The target is a response regulatory domain-containing protein from the Rhizobium/Agrobacterium group.

Target sequence: MMFSAPPLEGFVVIVQHETDVARRLEAALSHAGATVFIASRAWETVELRKKYDAQLVVFDSHDADGEANEPVVVDARLMANVGAIRYSAEVEGLPELMSFGTWIDIVRPTADVVAAAVEWRRVLGA

Starting minibinder sequence: MKETKLELENRLFKLIKKLEDDPEVKNVLLDVLAMVAIGLSDEQIKKVIELLKNGKYDEVRDYLKEIAENSDLGDKFDKAKEFIEKFIEFYGQ

Backbone model:
């Protein structure tokens, strides 16, 4: 362990979830070495991703105002080509653009999100 | 040896980024992104990558049209494309 960097060292991640989920994600991602910033709204998430040149966004299906996170997905995948993980319940009627990136059901542990983040690092660095 | 879905999609998005500045191909690339969003199979994505790499943009358009006509996805495709175009206009100014 002391010989290697944490698996997400140097990774900057924007997390957009309600407070309790965001804190659990921050704890798990930070433990893995990531630097985490927390947003509450879709456009705020886009702004923070740009501001900190983040490599990954982890987001809910909808933001604090109840708006679908299409702007987050489009920014991350189509504009910036960075990792995108939707950590949310299965939601009927989501806009089709929300299918980009990785979906992890909210019932899964945050360790699964960390594993997906590591996979995004590998894929993007390839 | 097997390519994961994530690796396959990333290959497509990297290719799109390389081609996106060509005005002739811009609308084809938007069509591709919108179709992937509404659900292309891995084999369909591989075919689109091959056609794009070989500059066969008319064949991409024909292929996507065939997929859209053979499925109940036309409205979803149009909505996805409209959002992407509006997003680019908002942030591409």
């Amino acid at each position: 362990m002391m010989f290697s960097a944490p698996p997400l060292e140097g990774f900057v991640v924007i997390v957009q979830h309600e407070t309790d989920v965001a804190r659990r994600l921050e704890a798990a991602l930070s433990h893995a070495g990531a630097t985490v910033f927390i947003a509450s709204r879709a456009w705020e998430t886009v702004e923070l991703r740009k501001k900190y040149d983040a490599q990954l966004v982890v987001f809910d299906s909808h933001d604090a105002d109840g708006e679908a996170n299409e702007p987050v997905v489009v920014d991350a995948r189509l504009m910036a080509n960075v990792g995108a993980i939707r950590y949310s319940a299965e939601v009927e009627g989501l806009p089709e653009l929300m299918s980009f990136g990785t979906w992890i059901d909210i019932v899964r542990p945050t360790a699964d999100v960390v594993a997906a983040a590591v996979e995004w690092r590998r894929v993007l660095g390839a | 040896m097997k390519e994961t879905k994530l690796e396959l999609e990333n290959r497509l998005f990297k290719l799109i980024k390389k081609l996106e500045d060509d005005p002739e191909v811009k609308n084809v690339l938007l069509d591709v992104l919108a179709m992937v969003a509404i659900g292309l199979s891995d084999e369909q994505i591989k075919k689109v990558i091959e056609l794009l790499k070989n500059g066969k943009y008319d064949e991409v358009r024909d292929y996507l049209k065939e997929i859209a006509e053979n499925s109940d996805l036309g409205d979803k495709f149009d909505k996805a494309k409209e959002f992407i175009e509006k997003f680019i206009e908002f942030y591409g100014q």

All structures and binding outcomes described here are computed predictions, and none has been measured.

Step 1 makes the binder mutation Glu7→Phe, which is predicted to weaken binding greatly. In the starting design, the first baseline, Glu7 on helix 1 forms a salt bridge with target Arg122. Phenylalanine cannot pair with that charge, a plausible reason why the variant has no reliable modelled placement on the target.

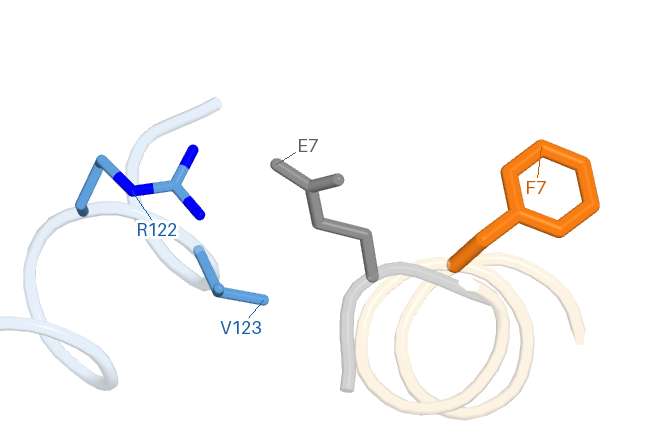
Glu7→Phe overlaid on the baseline pose near target Arg122 and Val123, with the old side chain gray, the new one orange and target residues blue. In every panel, a dashed line is a polar contact in that particular model; the discussion ignores those that don't recur across predictions.

Step 2 combines Asn10→Tyr, Val36→Ala and Gly92→Tyr, and predicted affinity rises. Asn10 touches target Val123 and hydrogen-bonds to its backbone; Tyr10 spreads across target Asn81, Val123 and Leu124, while its own backbone bonds to Asn81. Ala36 keeps the contact with target Phe100. On helix 5, Tyr92 reaches target Met79, where glycine had no stable partner, and binder Glu9 gains a salt bridge to target Arg77. The added aromatic surface may help, though no mutation can be credited alone. All three enter the baseline.

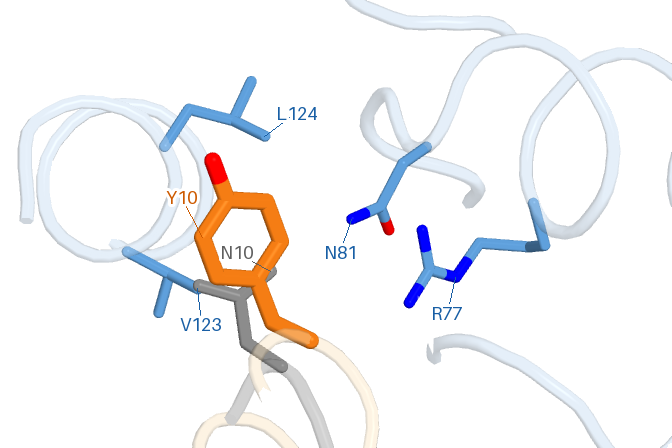
Asn10→Tyr with target Arg77, Asn81, Val123 and Leu124.

Step 3 introduces Glu9→Asn, Phe83→Tyr and Tyr92→Trp. By the model, the variant is much less likely to bind, and its position is unresolved. In the baseline, Glu9 engages target Arg77, Phe100 and Gly101, Phe83 lies against target Glu70, Pro71, Val74 and Leu97, and Tyr92 meets Met79. The lost charge, the added hydroxyl or the larger ring could each be responsible. The baseline stands.

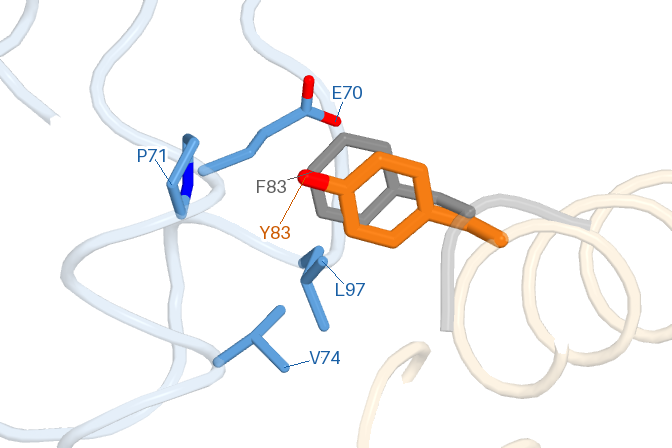
Phe83→Tyr with target Glu70, Pro71, Val74 and Leu97.

In step 4, Ala37→Pro, Phe83→Tyr and Ile88→Trp are together predicted to be strongly deleterious, and are dropped. Ala37 touches target Glu96, Leu97 and Phe100 and makes a backbone hydrogen bond to Ser99; proline retains only Glu96 and may distort binder helix 2. Tyr83 loses target Pro71, while Trp88 finds no partner beyond target Met79, which isoleucine already reaches.

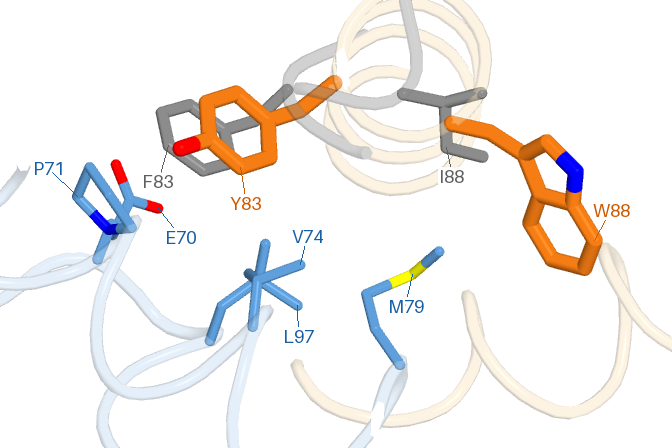
Phe83→Tyr and Ile88→Trp with target Glu70, Pro71, Val74, Met79 and Leu97.

With Lys17→Glu, Phe90→Val and Tyr92→His in step 5, predicted affinity falls. Lys17 donates a hydrogen bond to the backbone of target Met79, which a glutamate side chain cannot do. Neither Glu17 nor His92 holds a lasting contact, although Val90 still touches target Trp43. Releasing Met79 from two sides may explain the decline, and the baseline is retained.

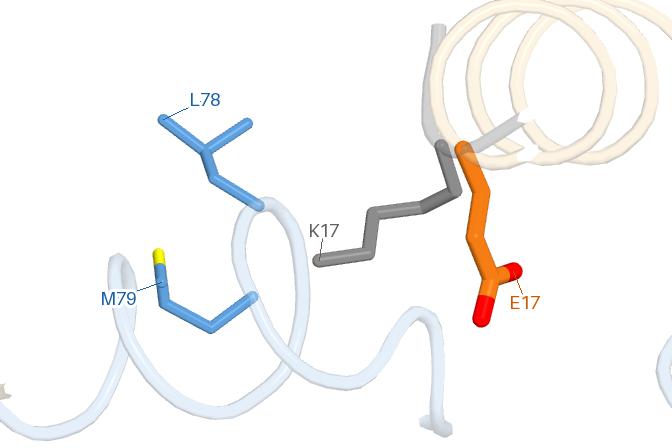
Lys17→Glu with target Leu78 and Met79.

Step 6 tests Leu6→Glu, which is predicted to strengthen binding. Leu6 rests against target Gly101 and Trp120. Glutamate keeps the Trp120 contact and hydrogen-bonds to target Thr102, suggesting that this site suits a polar tip on an aliphatic stem. Binder Lys5 also gains bonds to the backbone of target Ser99 and Gly101, although binder Glu7 now lies near the like charge of target Glu119. Glu6 joins the baseline.

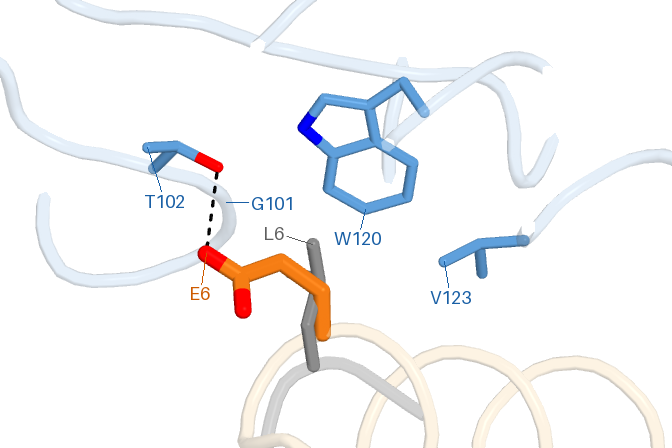
Leu6→Glu with target Gly101, Thr102, Trp120 and Val123.

Step 7, Lys5→Gln, makes the design much less likely to bind, by the model. Glutamine exchanges the lysine's hydrogen bonds to target Ser99 and Gly101 for a contact with Phe100, and binder Phe83 loses target Leu97. The longer, charged amine may suit the backbone carbonyls of this target loop better than an amide does. Lys5 is kept.

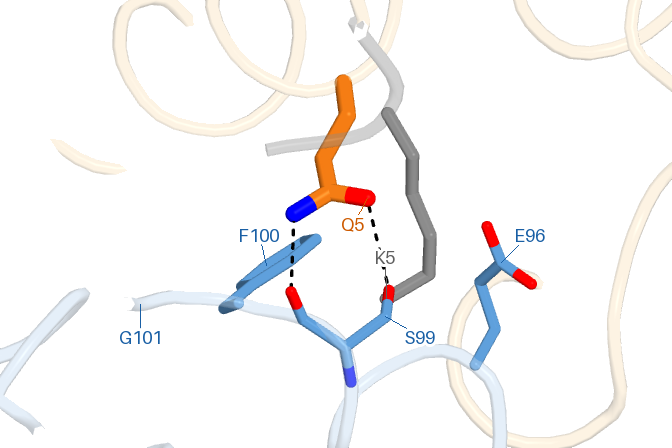
Lys5→Gln with target Glu96, Ser99, Phe100 and Gly101, the earlier binder overlaid on the new pose.

Step 8 makes Leu33→Arg on helix 2, and the change is predicted to be beneficial. Leucine touches only target Leu78. Arginine preserves that contact, extends to Met79 and hydrogen-bonds to the Leu78 backbone, so it probably supplies both a nonpolar stem and a well-placed donor. Binder Tyr10 also gains a bond to the backbone of target Leu124. The hydrogen bonds of binder Lys5 and Glu6 disappear, so they are not indispensable and may not fully explain the two preceding steps. Arg33 is carried forward.

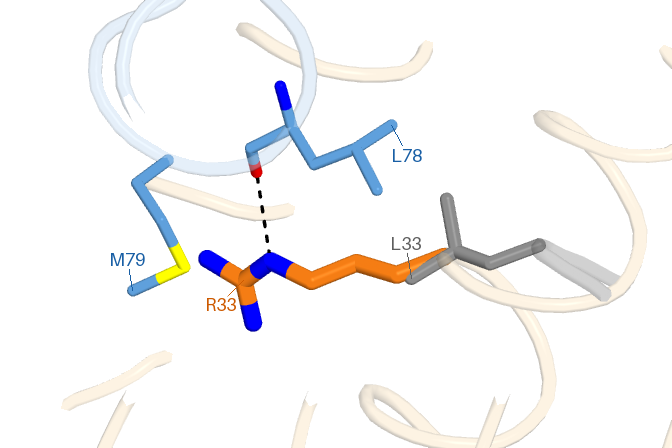
Leu33→Arg with target Leu78 and Met79.

In step 9, Ile88→Tyr lowers predicted affinity sharply. Both residues contact target Met79, so the contacts do not explain the result. Tryptophan here also belonged to a much poorer variant in step 4, which suggests limited room for a large ring. The baseline keeps isoleucine.

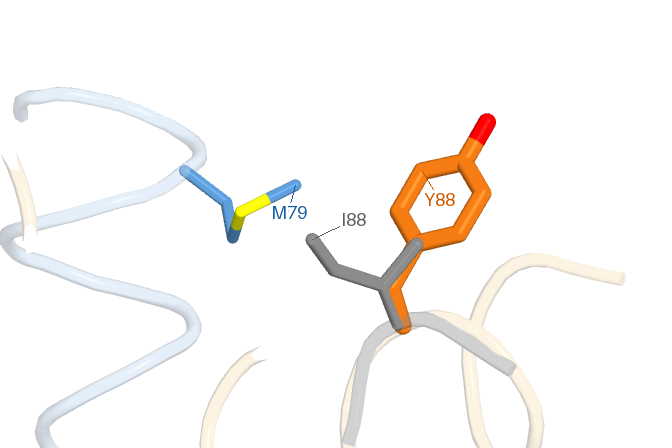
Ile88→Tyr with target Met79.

Step 10 brings together Tyr10→Lys, Ala80→Leu and Phe87→Tyr, which are predicted to weaken binding severely, leaving no dependable pose. Lysine removes the ring lying across target Asn81, Val123 and Leu124. Leucine adds bulk where Ala80 only grazes target Leu97, and tyrosine adds a hydroxyl where Phe87 sits among target Val46, Pro71, Val74, Asp75 and Met79. Their effects cannot be separated, and none is adopted.

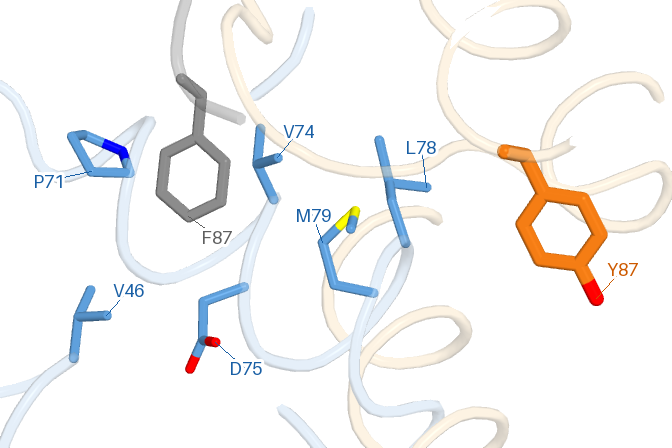
Phe87→Tyr overlaid on the baseline pose with target Val46, Pro71, Val74, Asp75, Leu78 and Met79.

Step 11 is Lys14→Thr, predicted to be neutral. Threonine hydrogen-bonds to target Asn81, which lysine only brushes, while binder Ala37 loses target Phe100. The changes may offset each other, or the new bond may be worth little in competition with water. Lys14 remains.

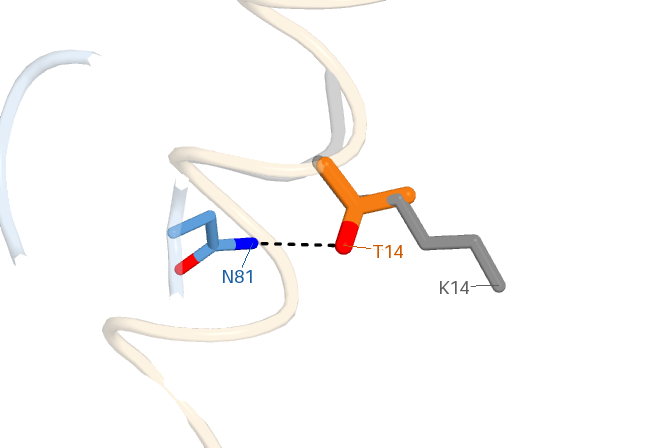
Lys14→Thr with target Asn81.

Tyr10→Phe, in step 12, leaves predicted affinity essentially unchanged. Phenylalanine preserves the contacts with target Asn81, Val123 and Leu124 and the backbone bond to Asn81, giving up only the hydrogen bond to Leu124. The ring therefore appears to matter more than the hydroxyl. The baseline keeps tyrosine.

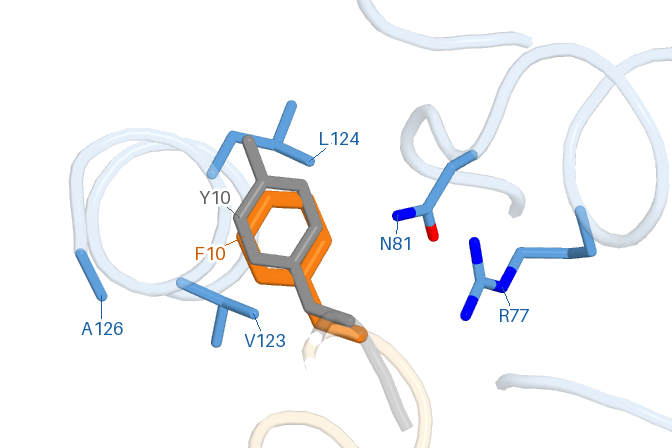
Tyr10→Phe with target Arg77, Asn81, Val123, Leu124 and Ala126.

Step 13 introduces Ala36→Trp, which is predicted to be highly deleterious. Alanine lies at the edge of target Phe100, whereas tryptophan presses against both Leu78 and Phe100. Contacts along binder helix 1 rearrange: Glu9 regains target Arg77 and Phe13 reaches Met79 and Ala80, but Glu7 loses Val123, Glu9 loses Phe100 and Tyr10 loses its backbone bond to Asn81. The bulky ring may displace the neighbouring helix, so its extra contacts bring no net benefit. Ala36 stays.

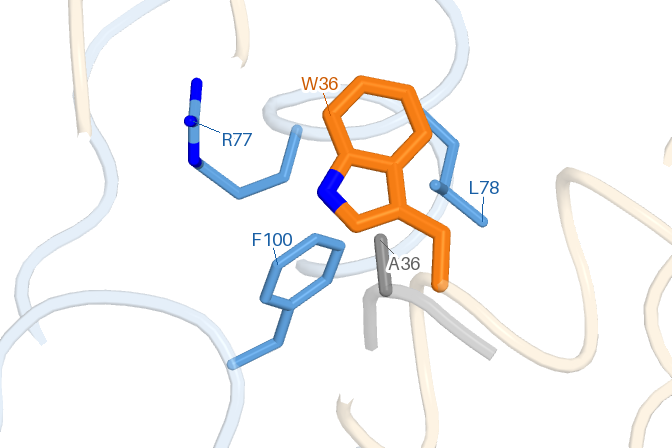
Ala36→Trp with target Arg77, Leu78 and Phe100.

Step 14 combines Tyr10→His, Ala37→His and Lys76→Ala; the model makes this variant far less likely to bind. His10 still touches target Val123 and Leu124 and bonds to Asn81, but loses the Leu124 hydrogen bond, a loss tolerated in step 12. His37 exchanges target Phe100 for Leu97, and Ala76 abandons the salt bridge to target Glu96. Binder Lys17 also releases the target Met79 backbone. Crowding and the lost charge pair are both plausible causes, and the baseline is unchanged.

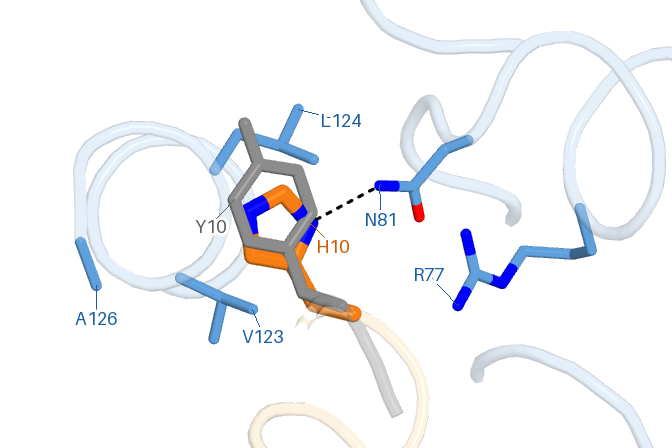
Tyr10→His with target Arg77, Asn81, Val123, Leu124 and Ala126.

In step 15, Glu7→Ala, Lys17→Glu and Phe83→Met produce a large fall in predicted affinity. Ala7 forfeits the salt bridge to target Arg122, and Glu17 again lacks the bond to the Met79 backbone. Met83 keeps target Val74 and Leu97 but not Glu70 or Pro71, perhaps because it covers less of this patch than a flat ring. With several parts of the interface affected, no single cause is established, and the set is discarded.

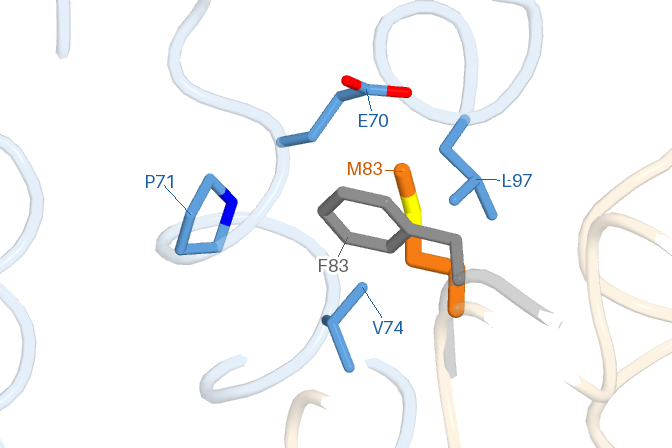
Phe83→Met with target Glu70, Pro71, Val74 and Leu97.

Step 16 applies Glu6→Ala, Ile38→Val and Ile84→Thr, which are predicted to weaken binding greatly and yield no well-defined complex. In the baseline, Glu6 lies against target Trp120 and Val123, the loop residue Ile38 skims Glu96, and Ile84 touches Leu78. Each replacement is smaller, and threonine puts a hydroxyl beside a nonpolar partner, so reduced packing is a reasonable explanation. None is retained.

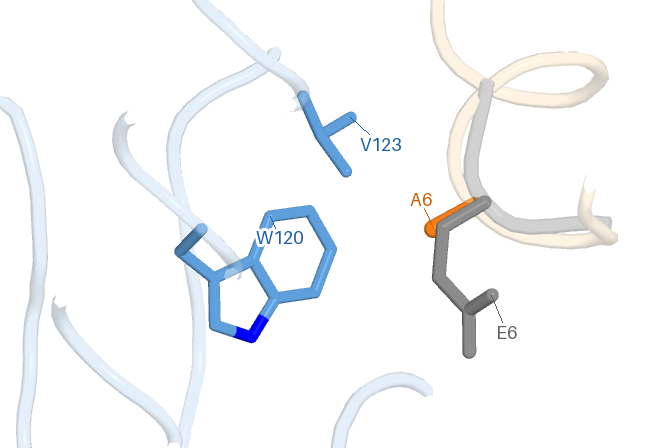
Glu6→Ala with target Trp120 and Val123.

Step 17 tests Glu7→Ser, and predicted affinity drops steeply. Serine keeps neither the salt bridge to target Arg122 nor the contact with Val123, and binder Arg33 loses its packing against target Leu78. Together with steps 1 and 15, this suggests that the position needs the charge and reach of glutamate. Glu7 is kept.

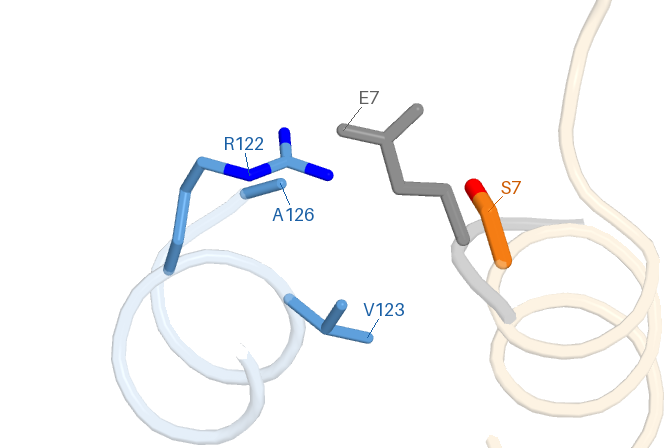
Glu7→Ser with target Arg122, Val123 and Ala126.

The best design overall is the baseline from step 8, carrying Leu6→Glu, Asn10→Tyr, Leu33→Arg, Val36→Ala and Gly92→Tyr. It is predicted to bind much more strongly than the starting design, with a confidently modelled interface.

Final sequence: MKETKEELEYRLFKLIKKLEDDPEVKNVLLDVRAMAAIGLSDEQIKKVIELLKNGKYDEVRDYLKEIAENSDLGDKFDKAKEFIEKFIEFYYQ

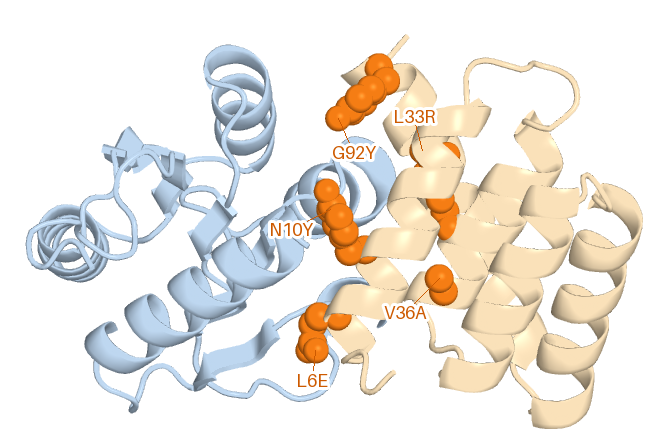
The final complex, with the target pale blue, the binder pale orange and side chains that differ from the start as orange spheres.

The predictions favor a binder that covers target Leu78, Met79 and the neighbouring helical surface with nonpolar groups and places polar partners around them. On binder helix 5, Phe83 and Phe87 cover target Pro71 and Val74, while Ile84 and Ile88 meet Leu78 and Met79. Tyr91 lies against target Trp43 and Val46, and Tyr92 touches Met79 and hydrogen-bonds to Arg49 and Asp75. On helix 1, Phe13 contacts target Leu78 and Phe100, and position 10 accepts either tyrosine or phenylalanine against Val123 and Leu124.

Among polar residues, single mutations support Glu7 opposite target Arg122, Arg33 at the Leu78 backbone, Glu6 beside Trp120, and lysine at position 5, although that lysine has no steady contact in the final model. Lys17 at the target Met79 backbone and Lys76 opposite Glu96 also appear useful, but were changed only in combinations.

The predictions disfavor removing the acid at binder position 7 and placing large rings at 36 or 88. Less certainly, they disfavor replacing Ala37, Phe83 or Phe87, or trimming the side chains at 6 and 84. An added contact or hydrogen bond does not by itself raise predicted affinity; it seems to help when the side chain also fits the space available.